Engineer: What surface does the binder cover on this target, a DUF2188 domain-containing protein from Pseudoxanthomonas?

Target sequence: MQRVLFTVTAHERGWQLYEGEHGRFWFDDRAEALHTAAVIAANLHIQHGIRSAVIMDMAGREAVLVSRHG

Starting binder, a 93-residue minibinder: DIFKNAKIRILKSPYGFILVYLVLKDLPRSLYEEVENYDSDDVTLSASIVDDDTISLYAYYFIDIDKAKDIKKEVEEIIKKLKKTIEDFLKSA

Predicted starting complex, target first:
Amino acid sequence: MQRVLFTVTAHERGWQLYEGEHGRFWFDDRAEALHTAAVIAANLHIQHGIRSAVIMDMAGREAVLVSRHG
Amino acid sequence: DIFKNAKIRILKSPYGFILVYLVLKDLPRSLYEEVENYDSDDVTLSASIVDDDTISLYAYYFIDIDKAKDIKKEVEEIIKKLKKTIEDFLKSA
């Protein structure tokens, strides 16, 4: 079973939260996007036993592991 | 009154939950550790440091779609719960 990755990616005027390749939610604030992604990822692990992580992606140039759950 | 400029969002997930959350900006930086130590049952409190003097406070609640009878009504009740939790936190801090 692979880890579910939630990726927060900078877009032109905000931040997009992806699950895998699927764009789920958009945010106008980076800190809000990261905190919300972490809360969702943690809940997925707590409620469903699914391993998850939050990644910050700077327009495909680099990726930073922000949090890991499980 | 403290919620005049609060941001409230409702996010529907394919994993069978609805996330309701509230963001309150421009709170004192000194509250940061208080948020991390605050014990609340269903509401998750979190804070981000904005600068040396300020934080943003977040309150999150997950609704299980399978157990909700009236989602609109439950969301309204949860928003009240988020505000109450924040009010209680601020009174205790």

Analyst: The binder lays its sheet over a target helix running from Glu32 through His35, Thr36, Val39 and Ile40 toward Leu44, and over a neighboring strand bearing Phe25, Trp26 and Phe27. All structures and binding outcomes here are computed, and none has been measured.

Engineer: What about mutating the binder's Tyr15 to His and Tyr21 to Phe? Tyr15 hydrogen-bonds to the target's Glu19 and lies against it and Leu44, while Tyr21 bonds to Glu32.

Analyst: The design is predicted to bind more weakly. His15 keeps the Glu19 bond, but Phe21 has no hydroxyl for Glu32 and rests on Thr36. That loss may matter, though either mutation could be responsible.

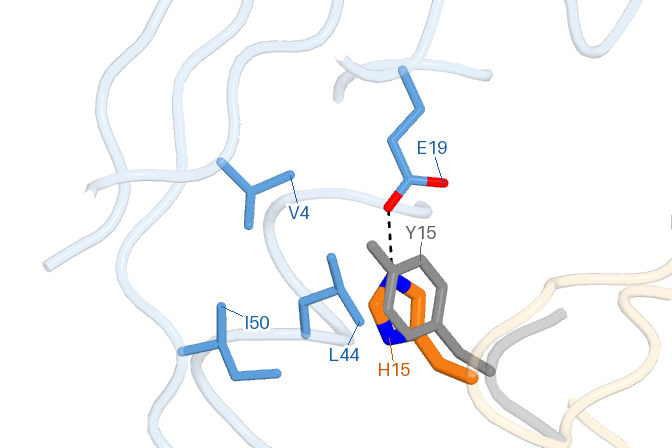
Tyr15 to His near Val4, Glu19, Leu44 and Ile50, with the old side chain gray, the new one orange and target residues blue. Throughout, dashed lines are the polar contacts of just the one model drawn; some don't hold up in repeat predictions, and the text doesn't count them.

Engineer: And Thr44 to Ile, at a binder strand position with no steady target contact?

Analyst: Predicted binding is essentially unchanged. Ile44 reaches the target's Val39, while the binder's Phe17 leaves Ile40, perhaps an even trade. The starting design remains the current lead.

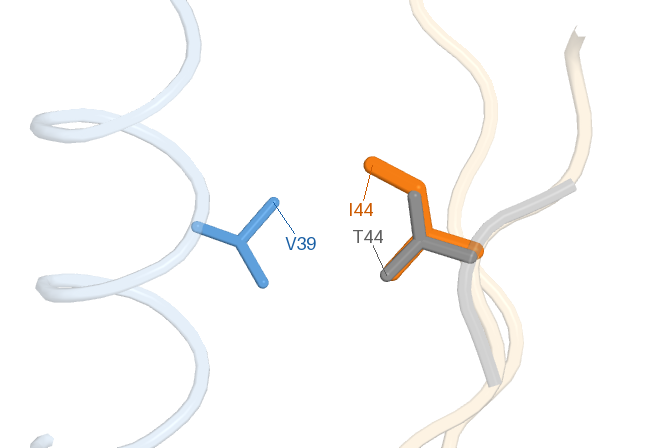
Thr44 to Ile beside the target's Val39.

Engineer: Arg9 hydrogen-bonds to the backbone of the target's Trp26 and leans on Phe27. What does Arg9 to Ile do?

Analyst: The design ranks far lower. Ile9 touches Phe25 and Phe27, but its side chain cannot hydrogen-bond, and the binder's Tyr21 also lets go of Glu32. Hydrophobic contact seems a poor substitute for these polar anchors.

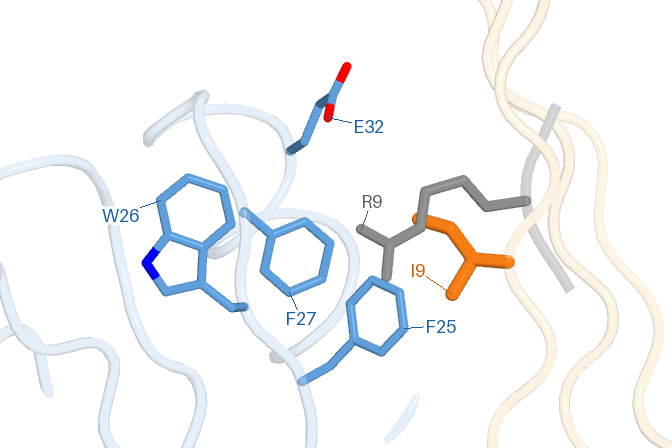
Arg9 to Ile with the target's Phe25, Trp26, Phe27 and Glu32.

Engineer: How about Tyr21 to His with Tyr58 to Met? Both tyrosines touch the target's Glu32, and Tyr58 also covers His35.

Analyst: The predicted effect is negative. His21 bonds to Thr36 instead, Met58 keeps only His35, and the binder's Lys7 loses its salt bridge to Glu32. Stripping that carboxylate of partners is a plausible cost of the pair.

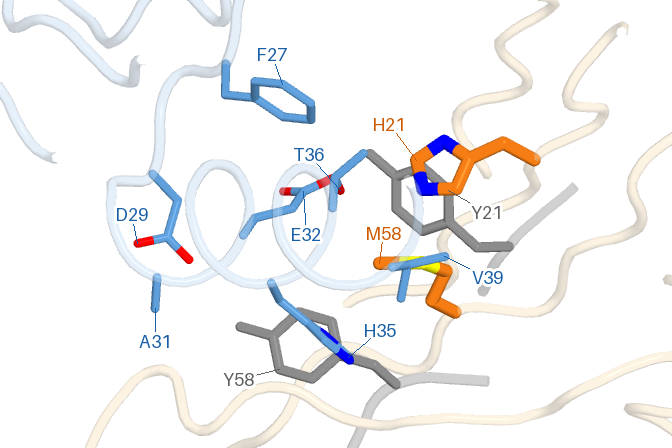
Tyr21 to His and Tyr58 to Met around the target's Glu32, His35 and Thr36.

Engineer: Take Tyr15 to Asn and Tyr58 to Ile. The first ring meets the target's Glu19 and Leu44, the second Glu32 and His35.

Analyst: Predicted binding is sharply reduced. The binder finds no reliable placement, so there are no contacts to interpret, and the blame cannot be divided.

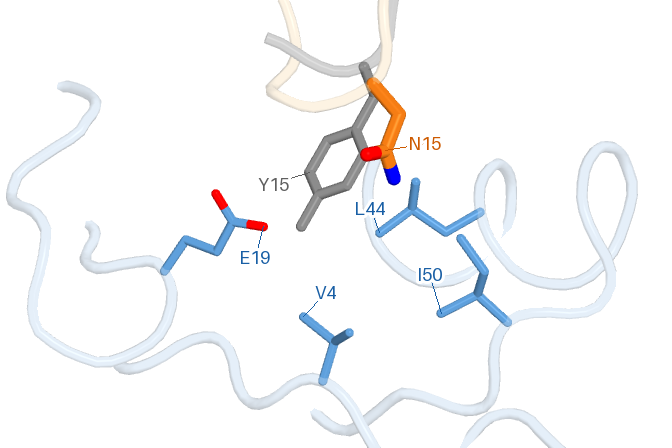
Tyr15 to Asn with the target's Val4, Glu19, Leu44 and Ile50.

Engineer: What of Leu11 to Asn with Tyr60 to Met? Leu11 sits on the target's Phe25, and Tyr60 hydrogen-bonds to Thr36 and covers it and Val39.

Analyst: This design ranks much lower, and its docking is too uncertain to read. Removing hydrophobic cover from both strand and helix may be too much at once.

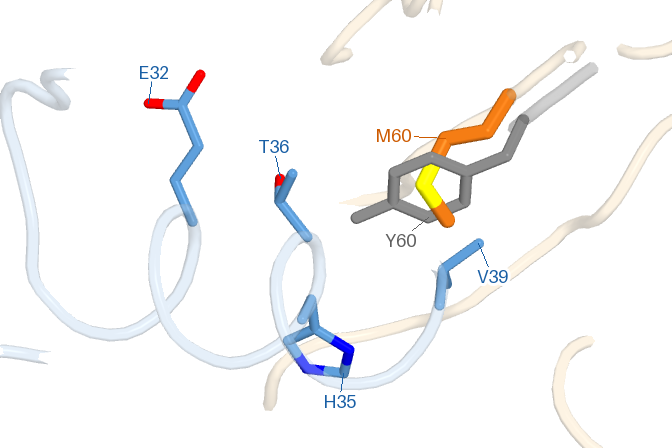
Tyr60 to Met with the target's Glu32, His35, Thr36 and Val39.

Engineer: Suppose Phe17 to Leu accompanies Tyr60 to Thr. Phe17 rests on the target's Ile40, and Tyr60 on Thr36 and Val39.

Analyst: It is predicted to bind far more weakly. Leu17 shifts to Asn43, and Thr60 only grazes His35 and Val39, with no bond to Thr36. The smaller side chains probably leave the helix poorly covered.

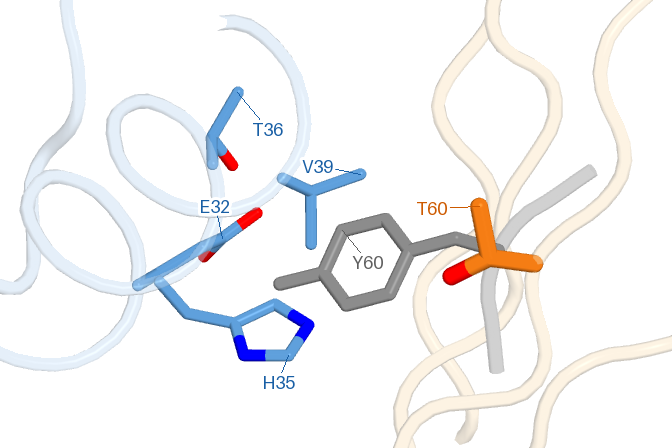
Tyr60 to Thr facing the target's His35, Thr36 and Val39.

Engineer: And Phe17 to Trp alone, at that same Ile40 contact?

Analyst: Predicted binding is improved, and this becomes the current lead. Trp17 keeps Ile40 and adds Phe25, so the broader ring appears to bridge the target's helix and strand. The binder's Tyr15 trades Leu44 for Arg24.

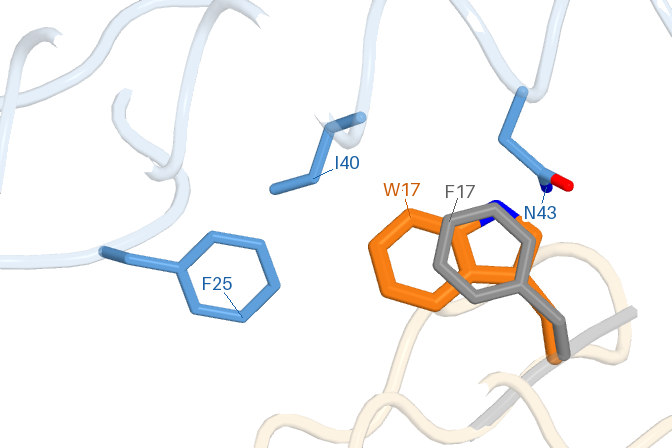
Phe17 to Trp with the target's Phe25, Ile40 and Asn43.

Engineer: The binder's Val23 just brushes the target's Glu32. How does Val23 to Thr fare?

Analyst: The predicted effect is strongly negative. Thr23 gains a hydrogen bond to Glu32, but the binder's Lys7 stops lying against that residue and Leu11 leaves Phe27. The contacts do not really explain so large a drop.

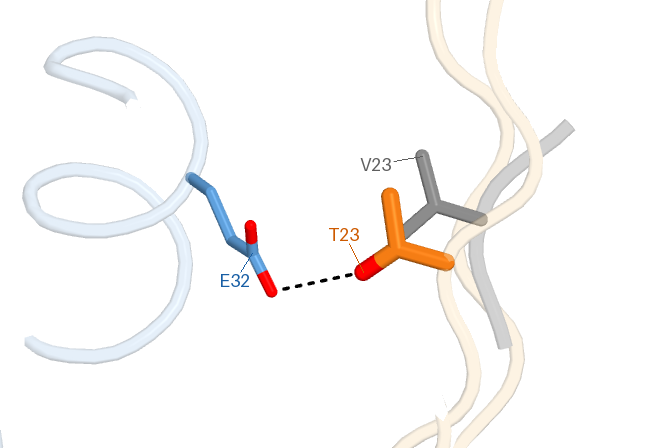
Val23 to Thr beside the target's Glu32.

Engineer: What about Leu11 to Arg? In the current lead, Leu11 touches the target's Phe25 and Phe27.

Analyst: It ranks about level, and Leu11 stays. Arg11 keeps both rings, bonds to the Trp26 backbone and forms a salt bridge with Glu32. The binder's Arg9 loses its own Trp26 bond, so one arginine may simply be taking over from the other.

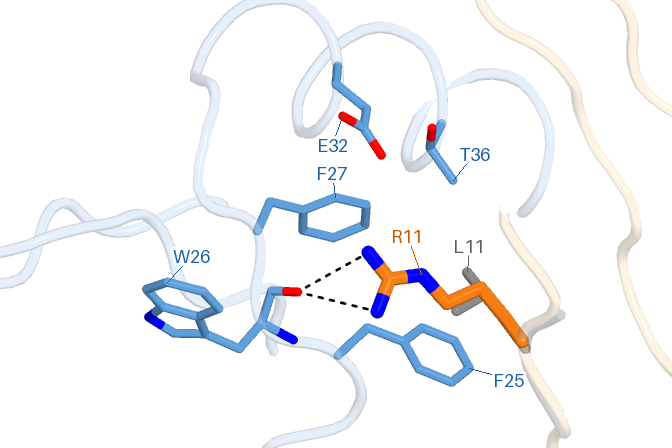
Leu11 to Arg with the target's Phe25, Trp26, Phe27 and Glu32.

Engineer: Phe62 spans the target's Val39, Ile40 and Asn43. What happens with Phe62 to Met?

Analyst: Predicted binding is reduced. Met62 holds Ile40 and Asn43 but misses Val39. A flexible chain probably covers this patch less well than a flat ring.

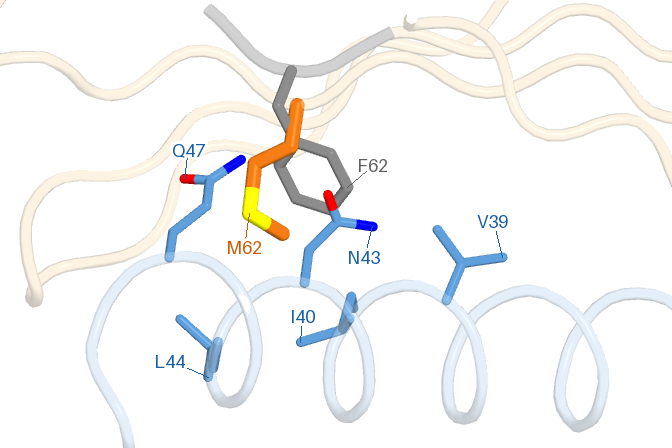
Phe62 to Met against the target's Val39, Ile40 and Asn43.

Engineer: Consider Asn37 to Lys and Asp39 to Glu, in a binder helix and loop. Neither has a steady target contact.

Analyst: Predicted binding hardly moves, and neither is carried forward. The new side chains also stay clear of the target, which likely explains it.

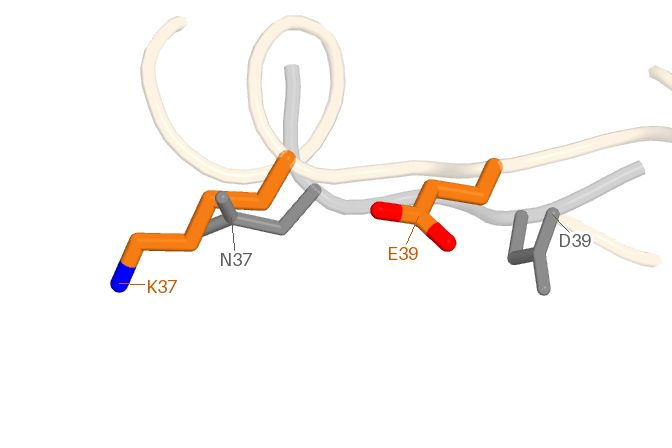
Asn37 to Lys and Asp39 to Glu, with no target residue near enough to draw.

Engineer: And Asn5 to Asp with Ser13 to Leu? Asn5 is in a loop with no steady target contact, and Ser13, on a strand, skims the target's Phe25.

Analyst: This design is predicted to bind more tightly and takes over as the current lead, keeping Trp17. Leu13 nestles against Phe25 and Ile40, and the binder's Tyr15 moves onto Leu44, His48 and Ile50. Asp5 makes no steady contact, so filling that hydrophobic gap is the likelier cause, though neither mutation appears alone.

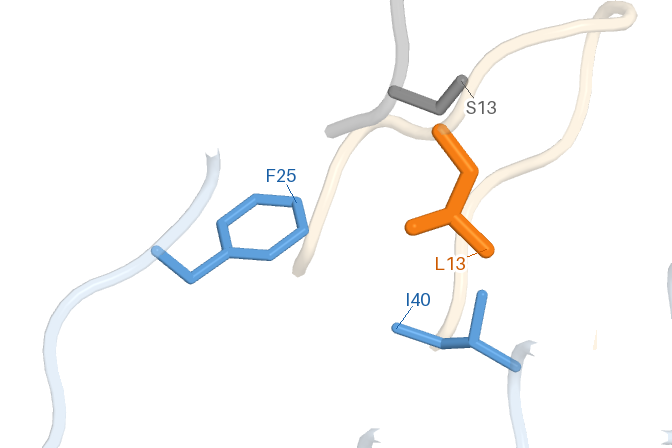
Ser13 to Leu with the target's Phe25 and Ile40.

Engineer: Tyr21 still bonds to the target's Glu32 and lies against it. What does Tyr21 to Arg give?

Analyst: A much lower rank. Arg21 forms a salt bridge with Glu32 but lacks the ring's close fit, and the binder's Lys7 loses its bridge to Asp28. Opposite charge alone seems unable to replace this tyrosine.

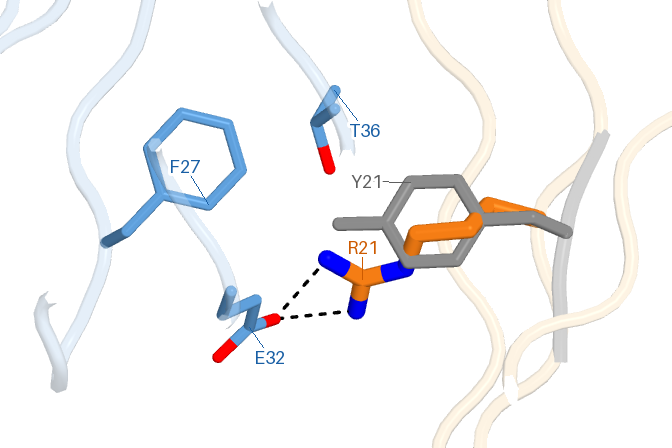
Tyr21 to Arg with the target's Phe27, Glu32 and Thr36.

Engineer: How about Arg9 to Leu with Phe62 to Tyr? Arg9 holds the target's Trp26 backbone and Phe27, and Phe62 now covers Val39 and Asn43.

Analyst: Predicted binding falls steeply. Tyr62 keeps its contacts and adds a bond to the Val39 backbone. Leu9 retains only Phe27, and the binder's Tyr21 leaves Glu32. The echo of Arg9 to Ile points to position 9, without clearing Tyr62.

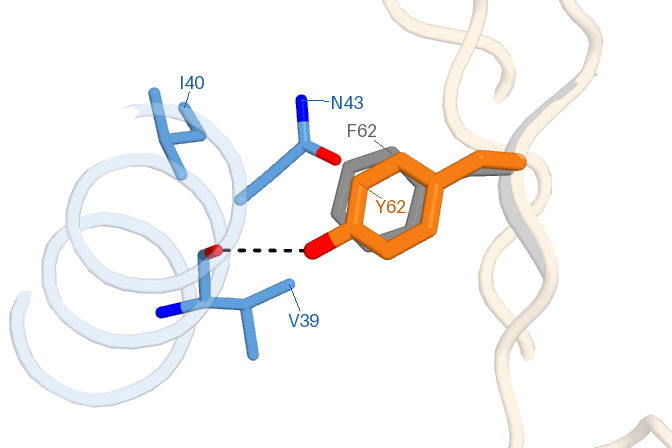
Phe62 to Tyr with the target's Val39, Ile40 and Asn43.

Engineer: What about Leu11 to His and Pro14 to Arg? Leu11 rests on the target's Phe25, while Pro14 lightly touches Glu19 and Arg24.

Analyst: The design ranks lower. His11 stays on Phe25, and Arg14 pairs with Glu19 but sits near the positively charged Arg24. Repulsion could offset the salt bridge, or histidine may suit Phe25 less well.

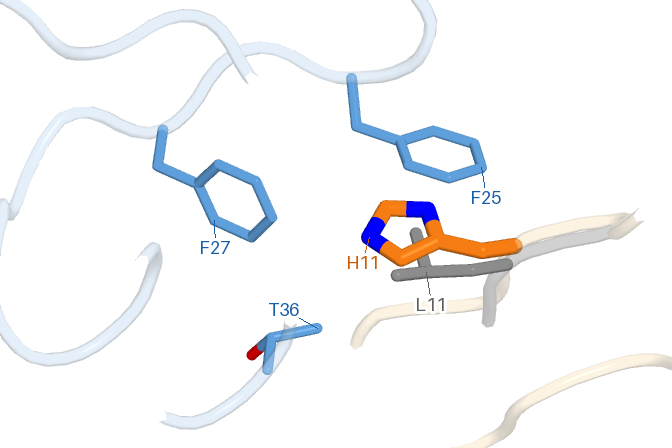
Leu11 to His with the target's Phe25, Phe27 and Thr36.

Engineer: And Val23 to Ile with Phe62 to Ile? Val23 is at the fringe of the target's Glu32, and Phe62 lies over Val39 and Asn43.

Analyst: It is predicted to bind much more weakly. Ile23 presses on Glu32 while the binder's Tyr21 loses hold of it, and Ile62 misses Val39, as Met62 does. Crowding and lost cover may both contribute.

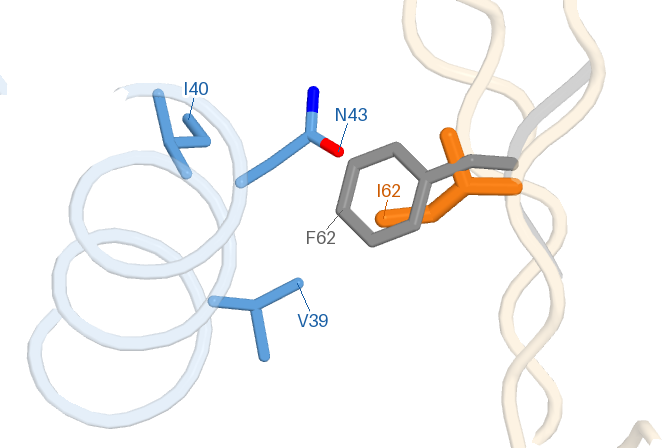
Phe62 to Ile with the target's Val39, Ile40 and Asn43.

Engineer: Which design is best overall?

Analyst: The one combining Asn5 to Asp, Ser13 to Leu and Phe17 to Trp. It ranks far above the start, with a confidently predicted interface. In this complex Trp17 lies on the target's Gln47 and hydrogen-bonds to His48, while Leu13 occupies the Phe25 and Ile40 patch.

Final sequence: DIFKDAKIRILKLPYGWILVYLVLKDLPRSLYEEVENYDSDDVTLSASIVDDDTISLYAYYFIDIDKAKDIKKEVEEIIKKLKKTIEDFLKSA

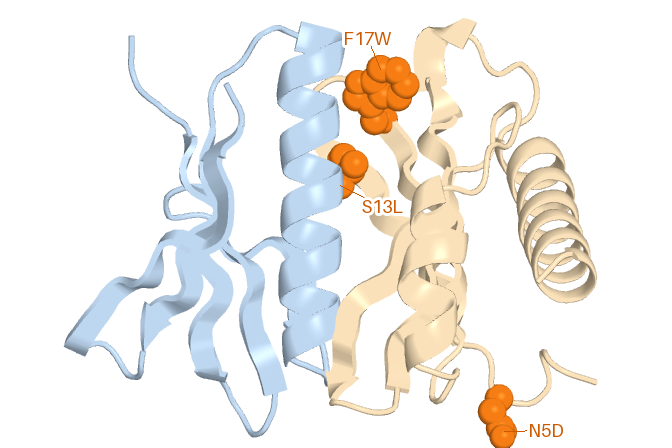
The whole final complex, with the target pale blue, the binder pale orange and side chains that differ from the start as orange spheres.

Engineer: So what does this target want from a binder?

Analyst: The predictions favor hydrophobic cover along the helix and adjoining strand: tryptophan at binder position 17, probably leucine at 13, and phenylalanine at 62 over the target's Val39. Leucine or arginine serves at 11, against Phe25. Tyrosines at 15, 58 and 60 look worth keeping, though they are only ever replaced alongside another mutation.

They also favor specific polar partners: binder Arg9 on the target's Trp26 backbone, Tyr21 on Glu32, and Lys7 bridging Asp28 and Glu32. They argue against an aliphatic residue at 9, shrinking the interface rings, or replacing Tyr21 or Val23. An extra hydrogen bond or salt bridge is no assurance of better predicted binding, especially where it disturbs contacts already in place.